# Fitting a nanobody to a helical face of sigma-24

How can one binder cover an oily patch while satisfying the charges around it? This site poses that problem: its helices expose aromatic and aliphatic side chains among acidic, basic and neutral polar ones. The target is an ECF-subfamily RNA polymerase sigma-24 subunit from Sphingobacteriaceae.

Target sequence: MREQSAWDDRSMWDGLVDGQQGAFTALVRRYTDTLYDYGMRLCTDEELVKDCVQEVFLFIWRRRQYLQQPVSLKFYLMKAVRNKIGRELPKWQMKEQLQESEYQFPDFFIELDEQTATPPAVRKRLKSYIDQLSPRQREILYLRFYEGLRQQKIAEMMNLNHQSVYNLLRGALVALKKKVDYETLIAYWCFFFVLLFFS

Starting nanobody: QVQLVETGGGLVQPGGSLKLSCAASGSLGDFILTGWYRQAPGKQRELVATMFLNGKTYSEDSVKGRFTISRDNAKNTVYLQMNSLKPEDTAVYYCNAVRGFFFGGQYWGQGTQVTVSS

Co-folded model of the target and the binder:
């Protein structure tokens, strides 16, 4: 099945709808770990996250003839997992998103740090700055930097209006700018340049 | 390393039943998908029925209502109960398992022959 990894997302979706062999299995193999990793950042209940990921794939299978082909399959799947996790948490969350007390969205410092050859002391300082942000601010930075989503897509993902995403992002950047020292700025220049440039 | 061993194939009359078994050398809890494919002479291998780790299943339309997938976690075995068999169900049936949630992989059994003939 290694050659099945040559499916792009569009051909995979077309194969799913047309009943081509292996398209659904390829979908599951390609996205399971990504969805699990994102889900575990939202919720620490491993069994709940695994179930939600599986239910998203099953929903797609059952509805494949009715669903329109998404522009971004990865975005669609991540949003579906996020929404499914939100529905499985306690009812006092109503129609709103995950509450702060129930998700912690750990900082993405490890993923960012793996892209640089940064001294341990600088890494520790950056982590301390990011840890001071709210979980929503950390998720917004993750979606913006690691996943590359624009603010409008972040708003859609998190069920927030565009102004709320802007305010949370600006608040995060202002807070980081006040605390980031010169050595940290240079070490993570690509990260901070992208964030400052797009804010 | 995972090994999958199918048993239960054979010759059966139209309308009859067979139950296939697939014994896994590892825990079924390691696989997001386990299930069955088949390949008839001169045809491509096709999905029959597959089960997610959470127990939910999906199958090809042509076997709905006639074939049922199940499992026994204690025996690390997946079953395919085949009822109301037709000549077009004649094929080699393969067990399939897909590892997920860490370092994906796909595994196949050697296959077991099912022949439905009058």
């Amino acid at each position: 099945m290694r050659e099945q990894s040559a499916w792009d997302d569009r051909s995979m979706w077309d194969g799913l709808v047309d009943g081509q062999q292996g398209a659904f299995t390829a979908l599951v193999r390609r996205y399971t770990d990504t969805l699990y990793d994102y889900g575990m950042r939202l919720c620490t209940d491993e069994e709940l996250v695994k179930d939600c990921v599986q239910e998203v794939f099953l929903f797609i299978w059952r509805r494949r003839q009715y669903l329109q082909q998404p522009v971004s399959l990865k975005f669609y799947l991540m949003k579906a997992v996020r929404n499914k996790i939100g529905r499985e948490l306690p009812k006092w969350q109503m129609k709103e998103q995950l509450q702060e007390s129930e998700y912690q969205f750990p900082d993405f410092f490890i993923e960012l740090d793996e892209q640089t050859a940064t001294p341990p002391a600088v890494r520790k300082r950056l982590k301390s700055y990011i840890d001071q942000l709210s979980p929503r601010q950390r998720e917004i930075l993750y979606l913006r930097f690691y996943e590359g989503l624009r603010q409008q897509k972040i708003a859609e993902m998190m069920n927030l209006n565009h102004q709320s995403v802007y305010n949370l992002l600006r608040g995060a950047l202002v807070a980081l700018k006040k605390k980031v020292d010169y050595e940290t700025l240079i070490a993570y220049w690509c990260f901070f340049f992208v964030l400052l440039f797009f804010s | 390393q995972v090994q999958l061993v199918e048993t239960g194939g054979g010759l059966v009359q139209p309308g009859g039943s067979l139950k296939l078994s697939c014994a896994a050398s590892g825990s079924l809890g390691d696989f997001i998908l386990t299930g069955w494919y088949r390949q008839a002479p001169g045809k491509q291998r096709e999905l029959v029925a597959t089960m997610f780790l959470n127990g939910k299943t999906y199958s090809e339309d042509s076997v709905k209502g006639r074939f049922t997938i199940s499992r026994d976690n204690a025996k690390n075995t997946v079953y395919l109960q085949m009822n109301s068999l037709k000549p077009e169900d004649t094929a080699v049936y393969y067990c399939n398992a897909v590892r997920g949630f860490f370092f994906g992989g796909q595994y196949w059994g050697q296959g077991t022959q099912v022949t439905v003939s009058s």

All structures and binding effects described here are computed predictions, not measurements. Residues are numbered sequentially along each chain, without an antibody numbering scheme. Every replacement is in the binder, and each variant is built from and compared with the best design so far.

## CDR2 and CDR3 against the helices

What happens with glycine in place of Leu53, a CDR2 residue that makes a backbone hydrogen bond with the target's Gln54?

The replacement is predicted to be very harmful, and no reliable binding pose emerges. Glycine can make the same backbone bond, so the cost may come from a more flexible loop.

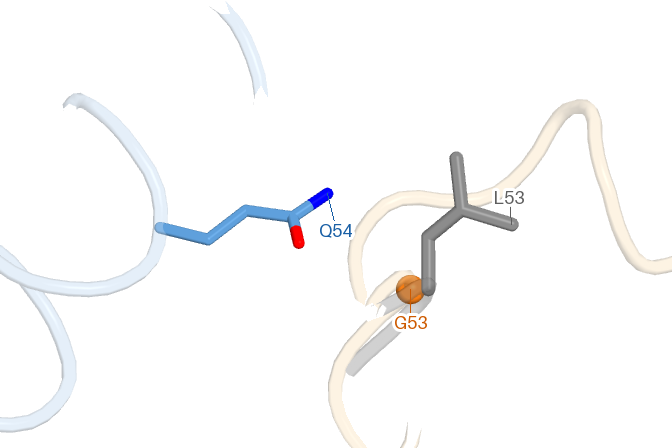
Glycine in place of Leu53 beside target Gln54, with the old residue gray, the new one orange and the target's residues blue. Here and below, any dashes link polar atoms that lie close in one sampled model; a bond that most other predictions lack is treated as absent in the text.

Can the binder accept alanine in place of Phe52, glutamine in place of Tyr58 and tyrosine in place of Phe101? On the target, Phe52 touches Phe24, Gln54, Phe57 and Leu58, while Tyr58 meets Phe24 and Trp61. Phe101 lies among target Thr32, Tyr36, Lys50, Val53 and Gln54, with a backbone hydrogen bond to Asp33.

Together these are predicted to be very harmful, leaving the binder's placement uncertain. Stripping two rings from the hydrophobic patch is a plausible cause, though no replacement is isolated.

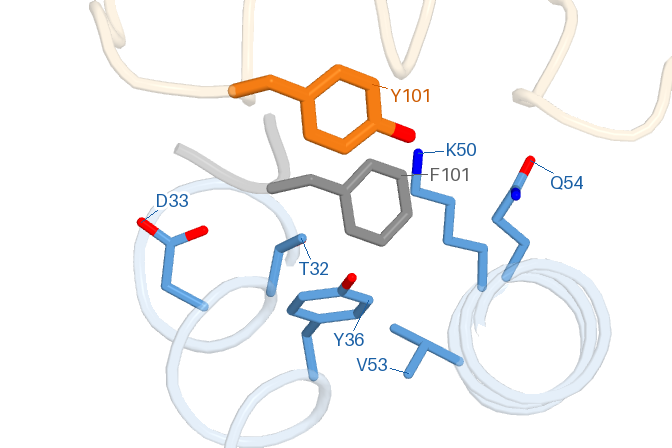
Tyrosine in place of Phe101, overlaid on the earlier pose among target Thr32, Asp33, Tyr36, Lys50, Val53 and Gln54.

Is there room for serine in place of Gly105, which only grazes the target's Arg29?

This small addition is predicted to be harmful, and the complex cannot be modelled with confidence. So faint a contact explains little; CDR3 may need a backbone shape that glycine adopts more easily.

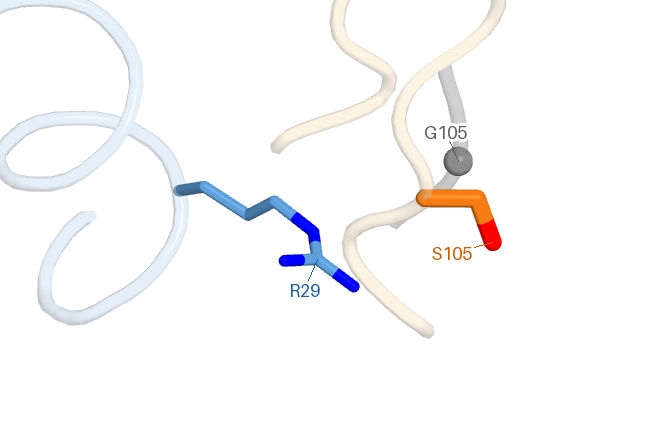
Serine in place of Gly105, near target Arg29.

What about tyrosine in place of Asn54, tryptophan in place of Tyr58 and tyrosine in place of Gly100? Asn54 hydrogen-bonds with target Asp51, Gln54 and Glu55, Tyr58 rests against target Phe24 and Trp61, and Gly100 brushes target Thr32 and Asp33.

The combination is predicted to be strongly harmful and yields no dependable pose. Crowding, or the loss of asparagine's compact hydrogen-bonding group, could be responsible.

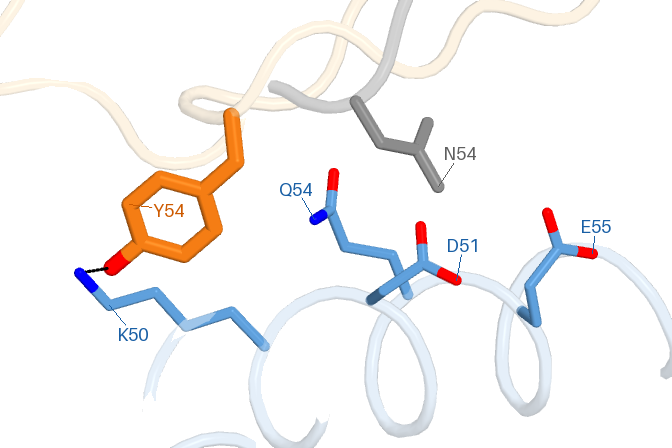
Tyrosine in place of Asn54, with target Lys50, Asp51, Gln54 and Glu55.

Binder Gln106 lies against the target's Arg29. How does arginine in place of Gln106 fare?

It is predicted to be very harmful. The new contacts are uncertain, but repulsion between neighboring positive charges is a reasonable inference.

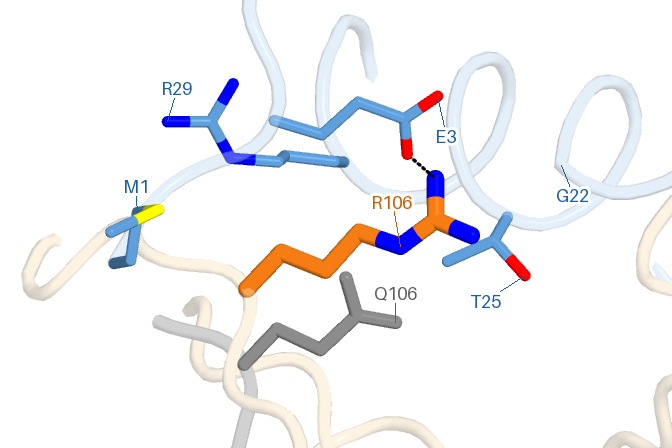
Arginine in place of Gln106, with target Met1, Glu3, Gly22, Thr25 and Arg29.

What follows from leucine in place of Tyr58, asparagine in place of Phe101 and valine in place of Gln106? The old residues touch, respectively, the target's Phe24 and Trp61, its surface around Tyr36 and Val53, and its Arg29.

This variant is predicted to be severely harmful, with no convincing docked arrangement. Lost aromatic surface may matter, but the three effects cannot be separated.

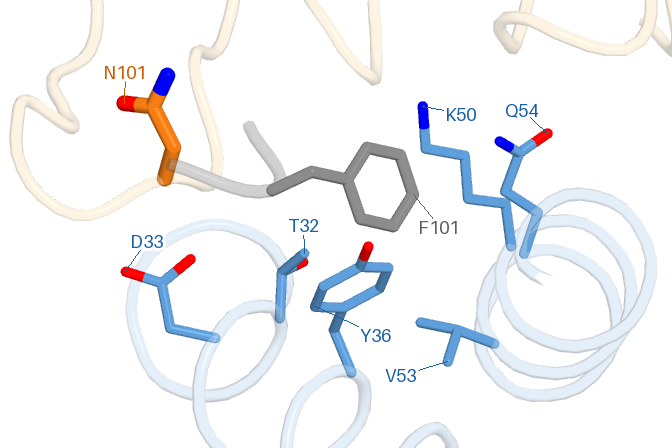
Asparagine in place of Phe101, among target Thr32, Asp33, Tyr36, Lys50, Val53 and Gln54.

Binder Phe102 leans on target Tyr36 and makes a backbone hydrogen bond with target Asp33. What does arginine in place of Phe102 do?

The replacement is predicted to be helpful and is carried forward. Arg102 keeps both contacts, while neighboring Phe101 loses touch with target Val53. These contacts do not explain the gain, although a positive charge may suit the target's acidic Asp33 and Asp37.

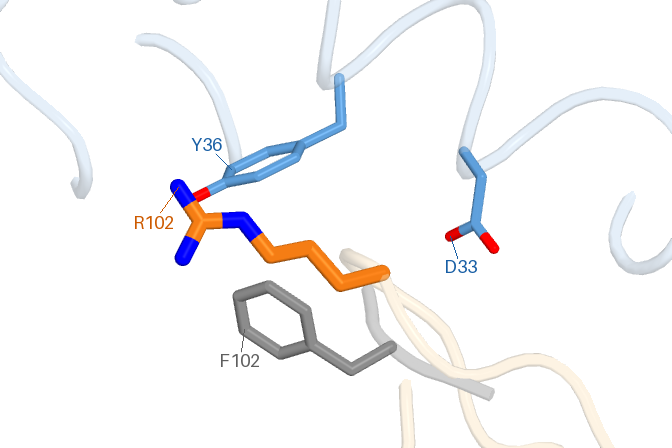
Arginine in place of Phe102, beside target Asp33 and Tyr36.

## The hydrophobic patch and its borders

How does the binder respond to tryptophan in place of both Phe52 and Phe101, with glutamate in place of Lys56? The two rings sit by target Phe24 and Tyr36, respectively. Lys56 touches target Leu58 and forms a salt bridge with target Glu55.

The set is predicted to be very harmful, and its pose is unresolved. The larger rings may not fit, and glutamate could repel Glu55.

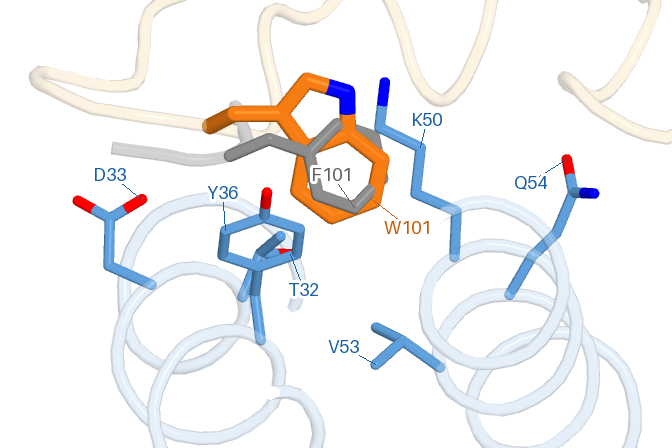
Tryptophan in place of Phe101, among target Thr32, Asp33, Tyr36, Lys50, Val53 and Gln54.

What comes of leucine in place of Ile32 and glycine in place of Lys56? Ile32, in CDR1, contacts target Val28, Thr32, Gln54 and Phe57, while Lys56 pairs with target Glu55 and lies along Leu58.

The pair is predicted to be very helpful, and this becomes the best design so far. Leu32 keeps the old contacts except Phe57, while Gly56 gives up the salt bridge and only skims Leu58. Elsewhere, binder Asp61 gains a salt bridge with target Arg64, Phe101 regains target Val53, and Arg102 reaches target Asp37. A better overall fit may outweigh the local losses, though neither replacement can be credited alone.

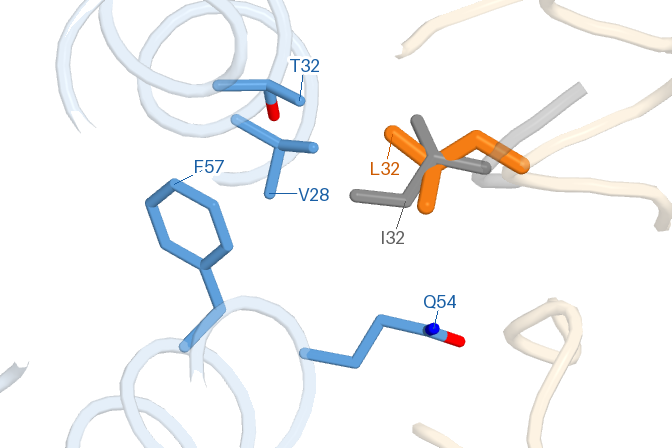
Leucine in place of Ile32, with target Val28, Thr32, Gln54 and Phe57.

Binder Phe52 now nestles among target Phe24, Val28, Gln54, Phe57 and Leu58. What is the effect of tyrosine in place of Phe52?

One added hydroxyl is predicted to be very harmful, leaving no trustworthy pose. This mostly nonpolar pocket probably lacks either the space or a hydrogen-bond partner for it.

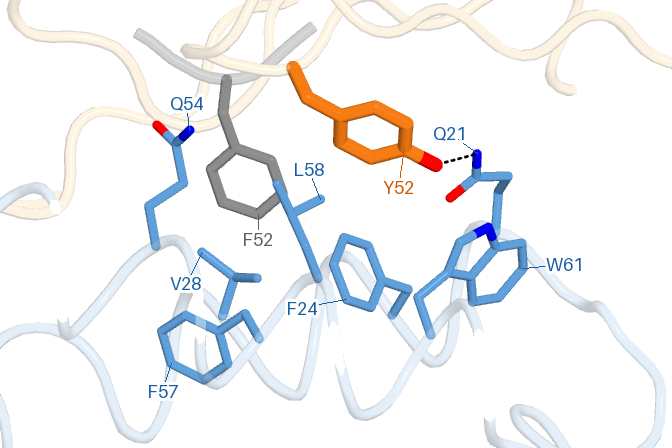
Tyrosine in place of Phe52, among target residues including Phe24, Val28, Gln54, Phe57 and Leu58.

What if the binder has tryptophan in place of Leu33, which touches target Val28, and histidine in place of Phe101, which lies between target Tyr36, Val53 and their neighbors?

The two are predicted to be strongly harmful, and the binder cannot be placed reliably. Extra bulk in CDR1, a smaller and more polar ring in CDR3, or both could account for this.

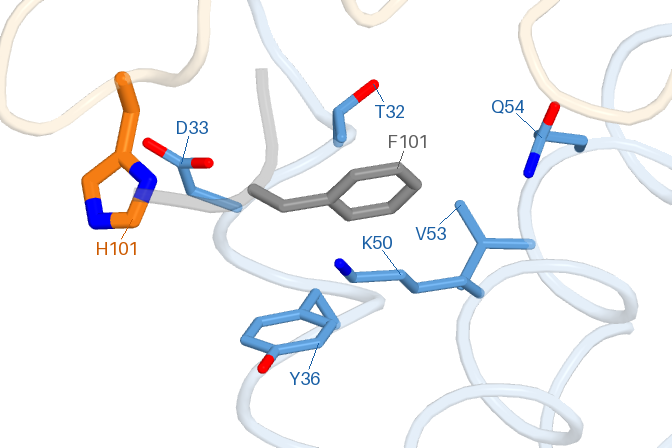
Histidine in place of Phe101, overlaid on the earlier pose among target Thr32, Asp33, Tyr36, Lys50, Val53 and Gln54.

How do arginine in place of Leu32, phenylalanine in place of Gly56 and asparagine in place of Arg102 fare together? Leu32 touches target Val28, Thr32 and Gln54, and Gly56 hardly reaches target Leu58. Arg102 contacts target Asp33 and Tyr36 and forms a salt bridge with Asp37.

They are predicted to be very harmful, with no clear binding geometry. Possible costs include a charge forced against Val28, crowding near Leu58 and the loss of the salt bridge.

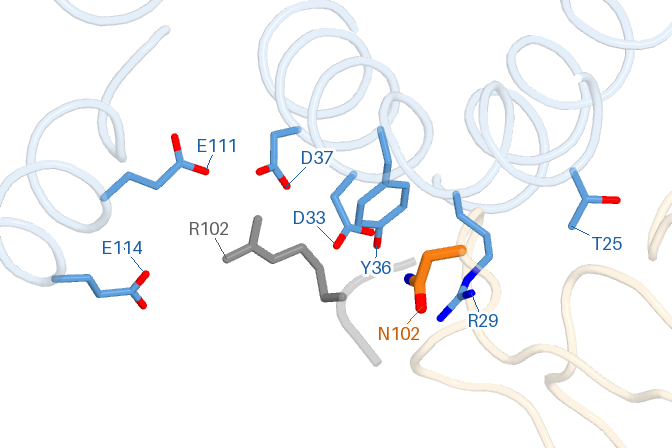
Asparagine in place of Arg102, overlaid on the earlier pose with target residues including Asp33, Tyr36 and Asp37.

What results from proline in place of Leu32, glycine in place of Phe52 and glutamate in place of Tyr58? Between them, the old side chains cover target Phe24, Val28, Thr32, Gln54, Phe57, Leu58 and Trp61.

This variant is predicted to be severely harmful. The binder shifts: Pro32 retains only target Val28, Gly52 grazes target Gln21, and Glu58 makes faint contact with target Gln21, Gly22 and Thr25. The hydrogen bonds from Leu53 to target Gln54 and from Asn54 to target Asp51 disappear. Uncovering the hydrophobic patch probably costs more than new packing by binder Leu33 and Leu53 recovers.

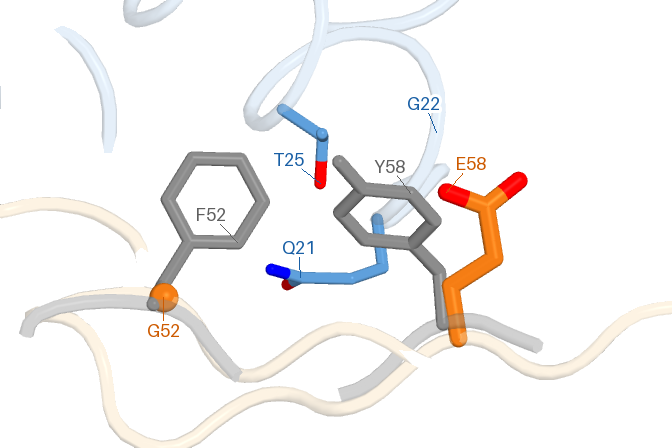
Glycine in place of Phe52 and glutamate in place of Tyr58 near target Gln21, Gly22 and Thr25, with the old binder overlaid on the new pose.

## The charged rim and the neighboring loops

Binder Val98 and Gln106 both touch target Arg29, while Gly104 has no consistent partner. What happens with tyrosine in place of Val98, serine in place of Gly104 and glutamate in place of Gln106?

The trio is predicted to be helpful, and all three enter the best design so far. Tyr98 lies against Arg29, Glu106 forms a salt bridge with it, and Ser104 has no lasting contact. Leu33 loses target Val28, and binder Tyr37 loses its hydrogen bond to target Thr25. Charge pairing would fit both this gain and the earlier harm from arginine at position 106, but glutamate is not tested alone.

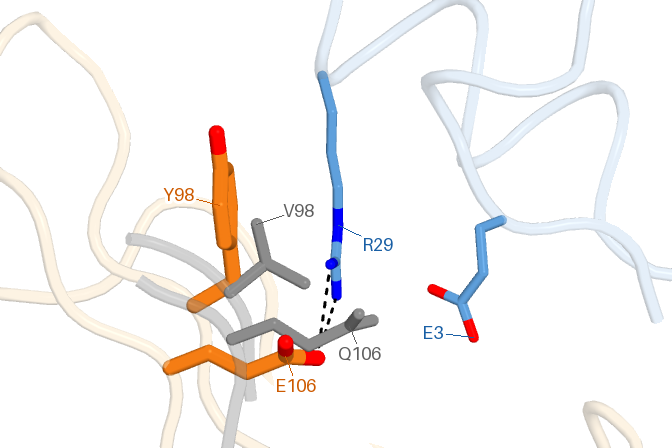
Glutamate in place of Gln106 and tyrosine in place of Val98, with target Glu3 and Arg29.

What about methionine in place of Asn54 and histidine in place of Phe101? Asn54 still bonds with target Asp51, Gln54 and Glu55, and Phe101 still sits by target Tyr36 and Val53.

The pairing is predicted to be very harmful and gives no credible pose. Methionine cannot reproduce asparagine's side-chain hydrogen bonds, and histidine may be too polar for its surroundings; either could contribute.

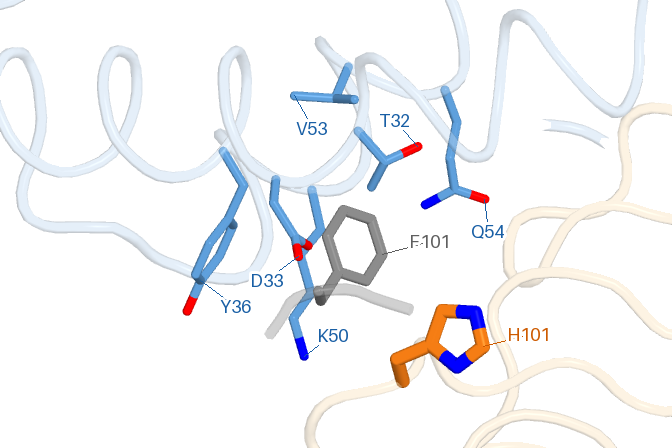
Histidine in place of Phe101, overlaid on the earlier pose with target Thr32, Asp33, Tyr36, Lys50, Val53 and Gln54.

Neither Gly29 nor Phe103 of the binder touches the target consistently. What do serine in place of Gly29 and glycine in place of Phe103 do?

They are predicted to be harmless, offering no clear gain, and are not kept. Neither new residue finds a steady partner, which probably explains the indifference.

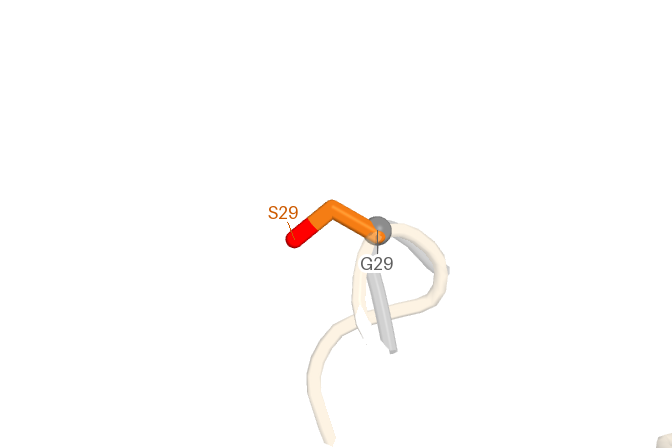
Serine in place of Gly29, with no target residue close enough to draw.

What happens on returning to isoleucine in place of Leu32 and phenylalanine in place of Arg102? Leu32 now touches target Thr32 and Gln54, while Arg102 contacts target Asp33 and Tyr36 and pairs with Asp37.

The double reversal is predicted to be harmful. Ile32 keeps the same partners, and Phe102 touches Asp33, Tyr36 and Asp37 without a salt bridge. Leu33 regains target Val28, but Phe101 loses target Val53 and Gln54. The missing charge may contribute, consistent with the earlier gain from Arg102 alone.

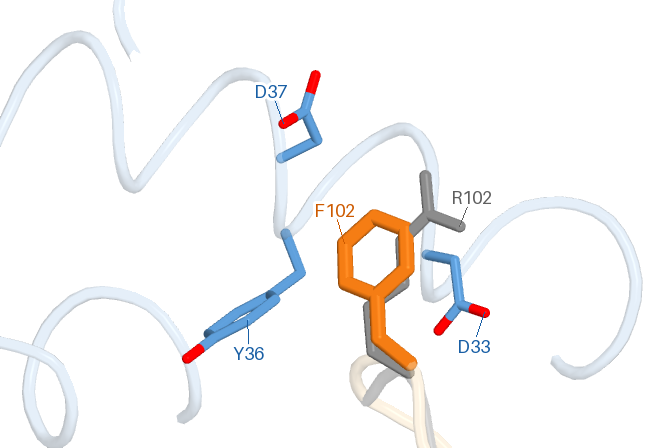
Phenylalanine in place of Arg102, beside target Asp33, Tyr36 and Asp37.

How does the binder take isoleucine in place of Phe52 and leucine in place of Thr57? Phe52 contacts target Phe24, Val28, Gln54, Phe57 and Leu58, whereas Thr57 only brushes target Leu58 and Trp61.

This variant is predicted to be harmful. The pose moves, with Ile52 keeping Phe24, Phe57 and Leu58, and Leu57 settling against target Phe24 and Trp61. Backbone hydrogen bonds from binder Leu47 to target Gln21 and from Leu53 to target Gln54 are lost. Hydrophobic character alone seems insufficient, and the ring's shape may help seat the binder.

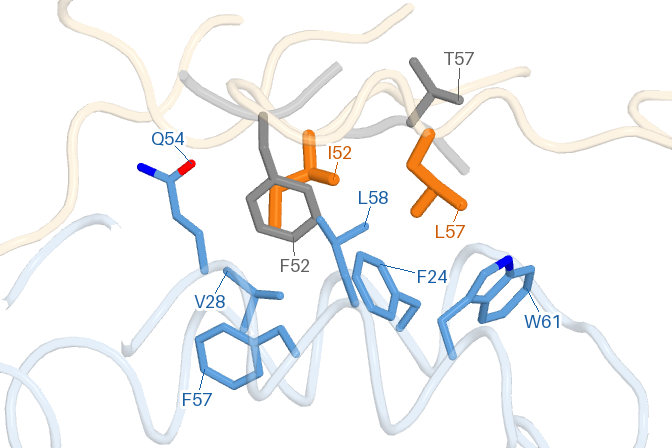
Isoleucine in place of Phe52 and leucine in place of Thr57, with target Phe24, Val28, Gln54, Phe57, Leu58 and Trp61.

## The whole interface

The best design overall carries Leu32, Gly56, Tyr98, Arg102, Ser104 and Glu106. It is predicted to be far better than the start, and its interface is modelled with confidence.

Final nanobody: QVQLVETGGGLVQPGGSLKLSCAASGSLGDFLLTGWYRQAPGKQRELVATMFLNGGTYSEDSVKGRFTISRDNAKNTVYLQMNSLKPEDTAVYYCNAYRGFRFSGEYWGQGTQVTVSS

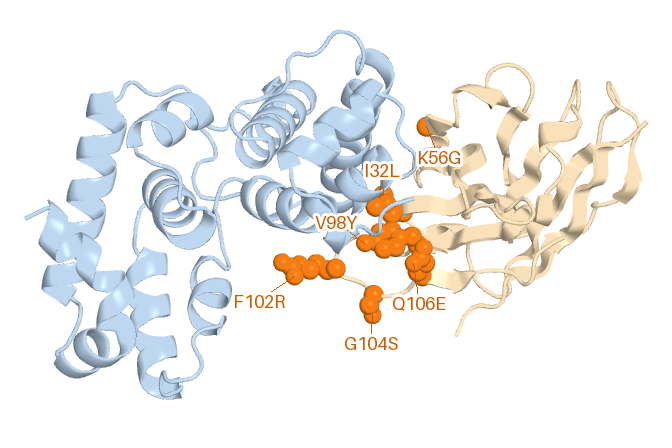
The final complex, with the target pale blue, the binder pale orange and side chains that differ from the start as orange spheres.

What does this target want from a binder? The predictions favor phenylalanine at binder position 52, against the target's Phe24, Val28, Phe57 and Leu58. They also favor keeping aromatic Tyr58 beside target Trp61, nonpolar Phe101 beside target Tyr36, and small, polar Asn54 by target Asp51 and Glu55, although these three are only ever replaced in combinations.

Around that core, the predictions favor complementary charges: Arg102 for target Asp37, Glu106 for target Arg29 and framework Asp61 for target Arg64. Not every salt bridge needs preserving, since the one from Lys56 is given up in the favored pairing of Leu32 with Gly56.

The clearest things to avoid, each predicted to be harmful on its own, are a ring hydroxyl at binder position 52, glycine at 53, serine at 105 and arginine at 106.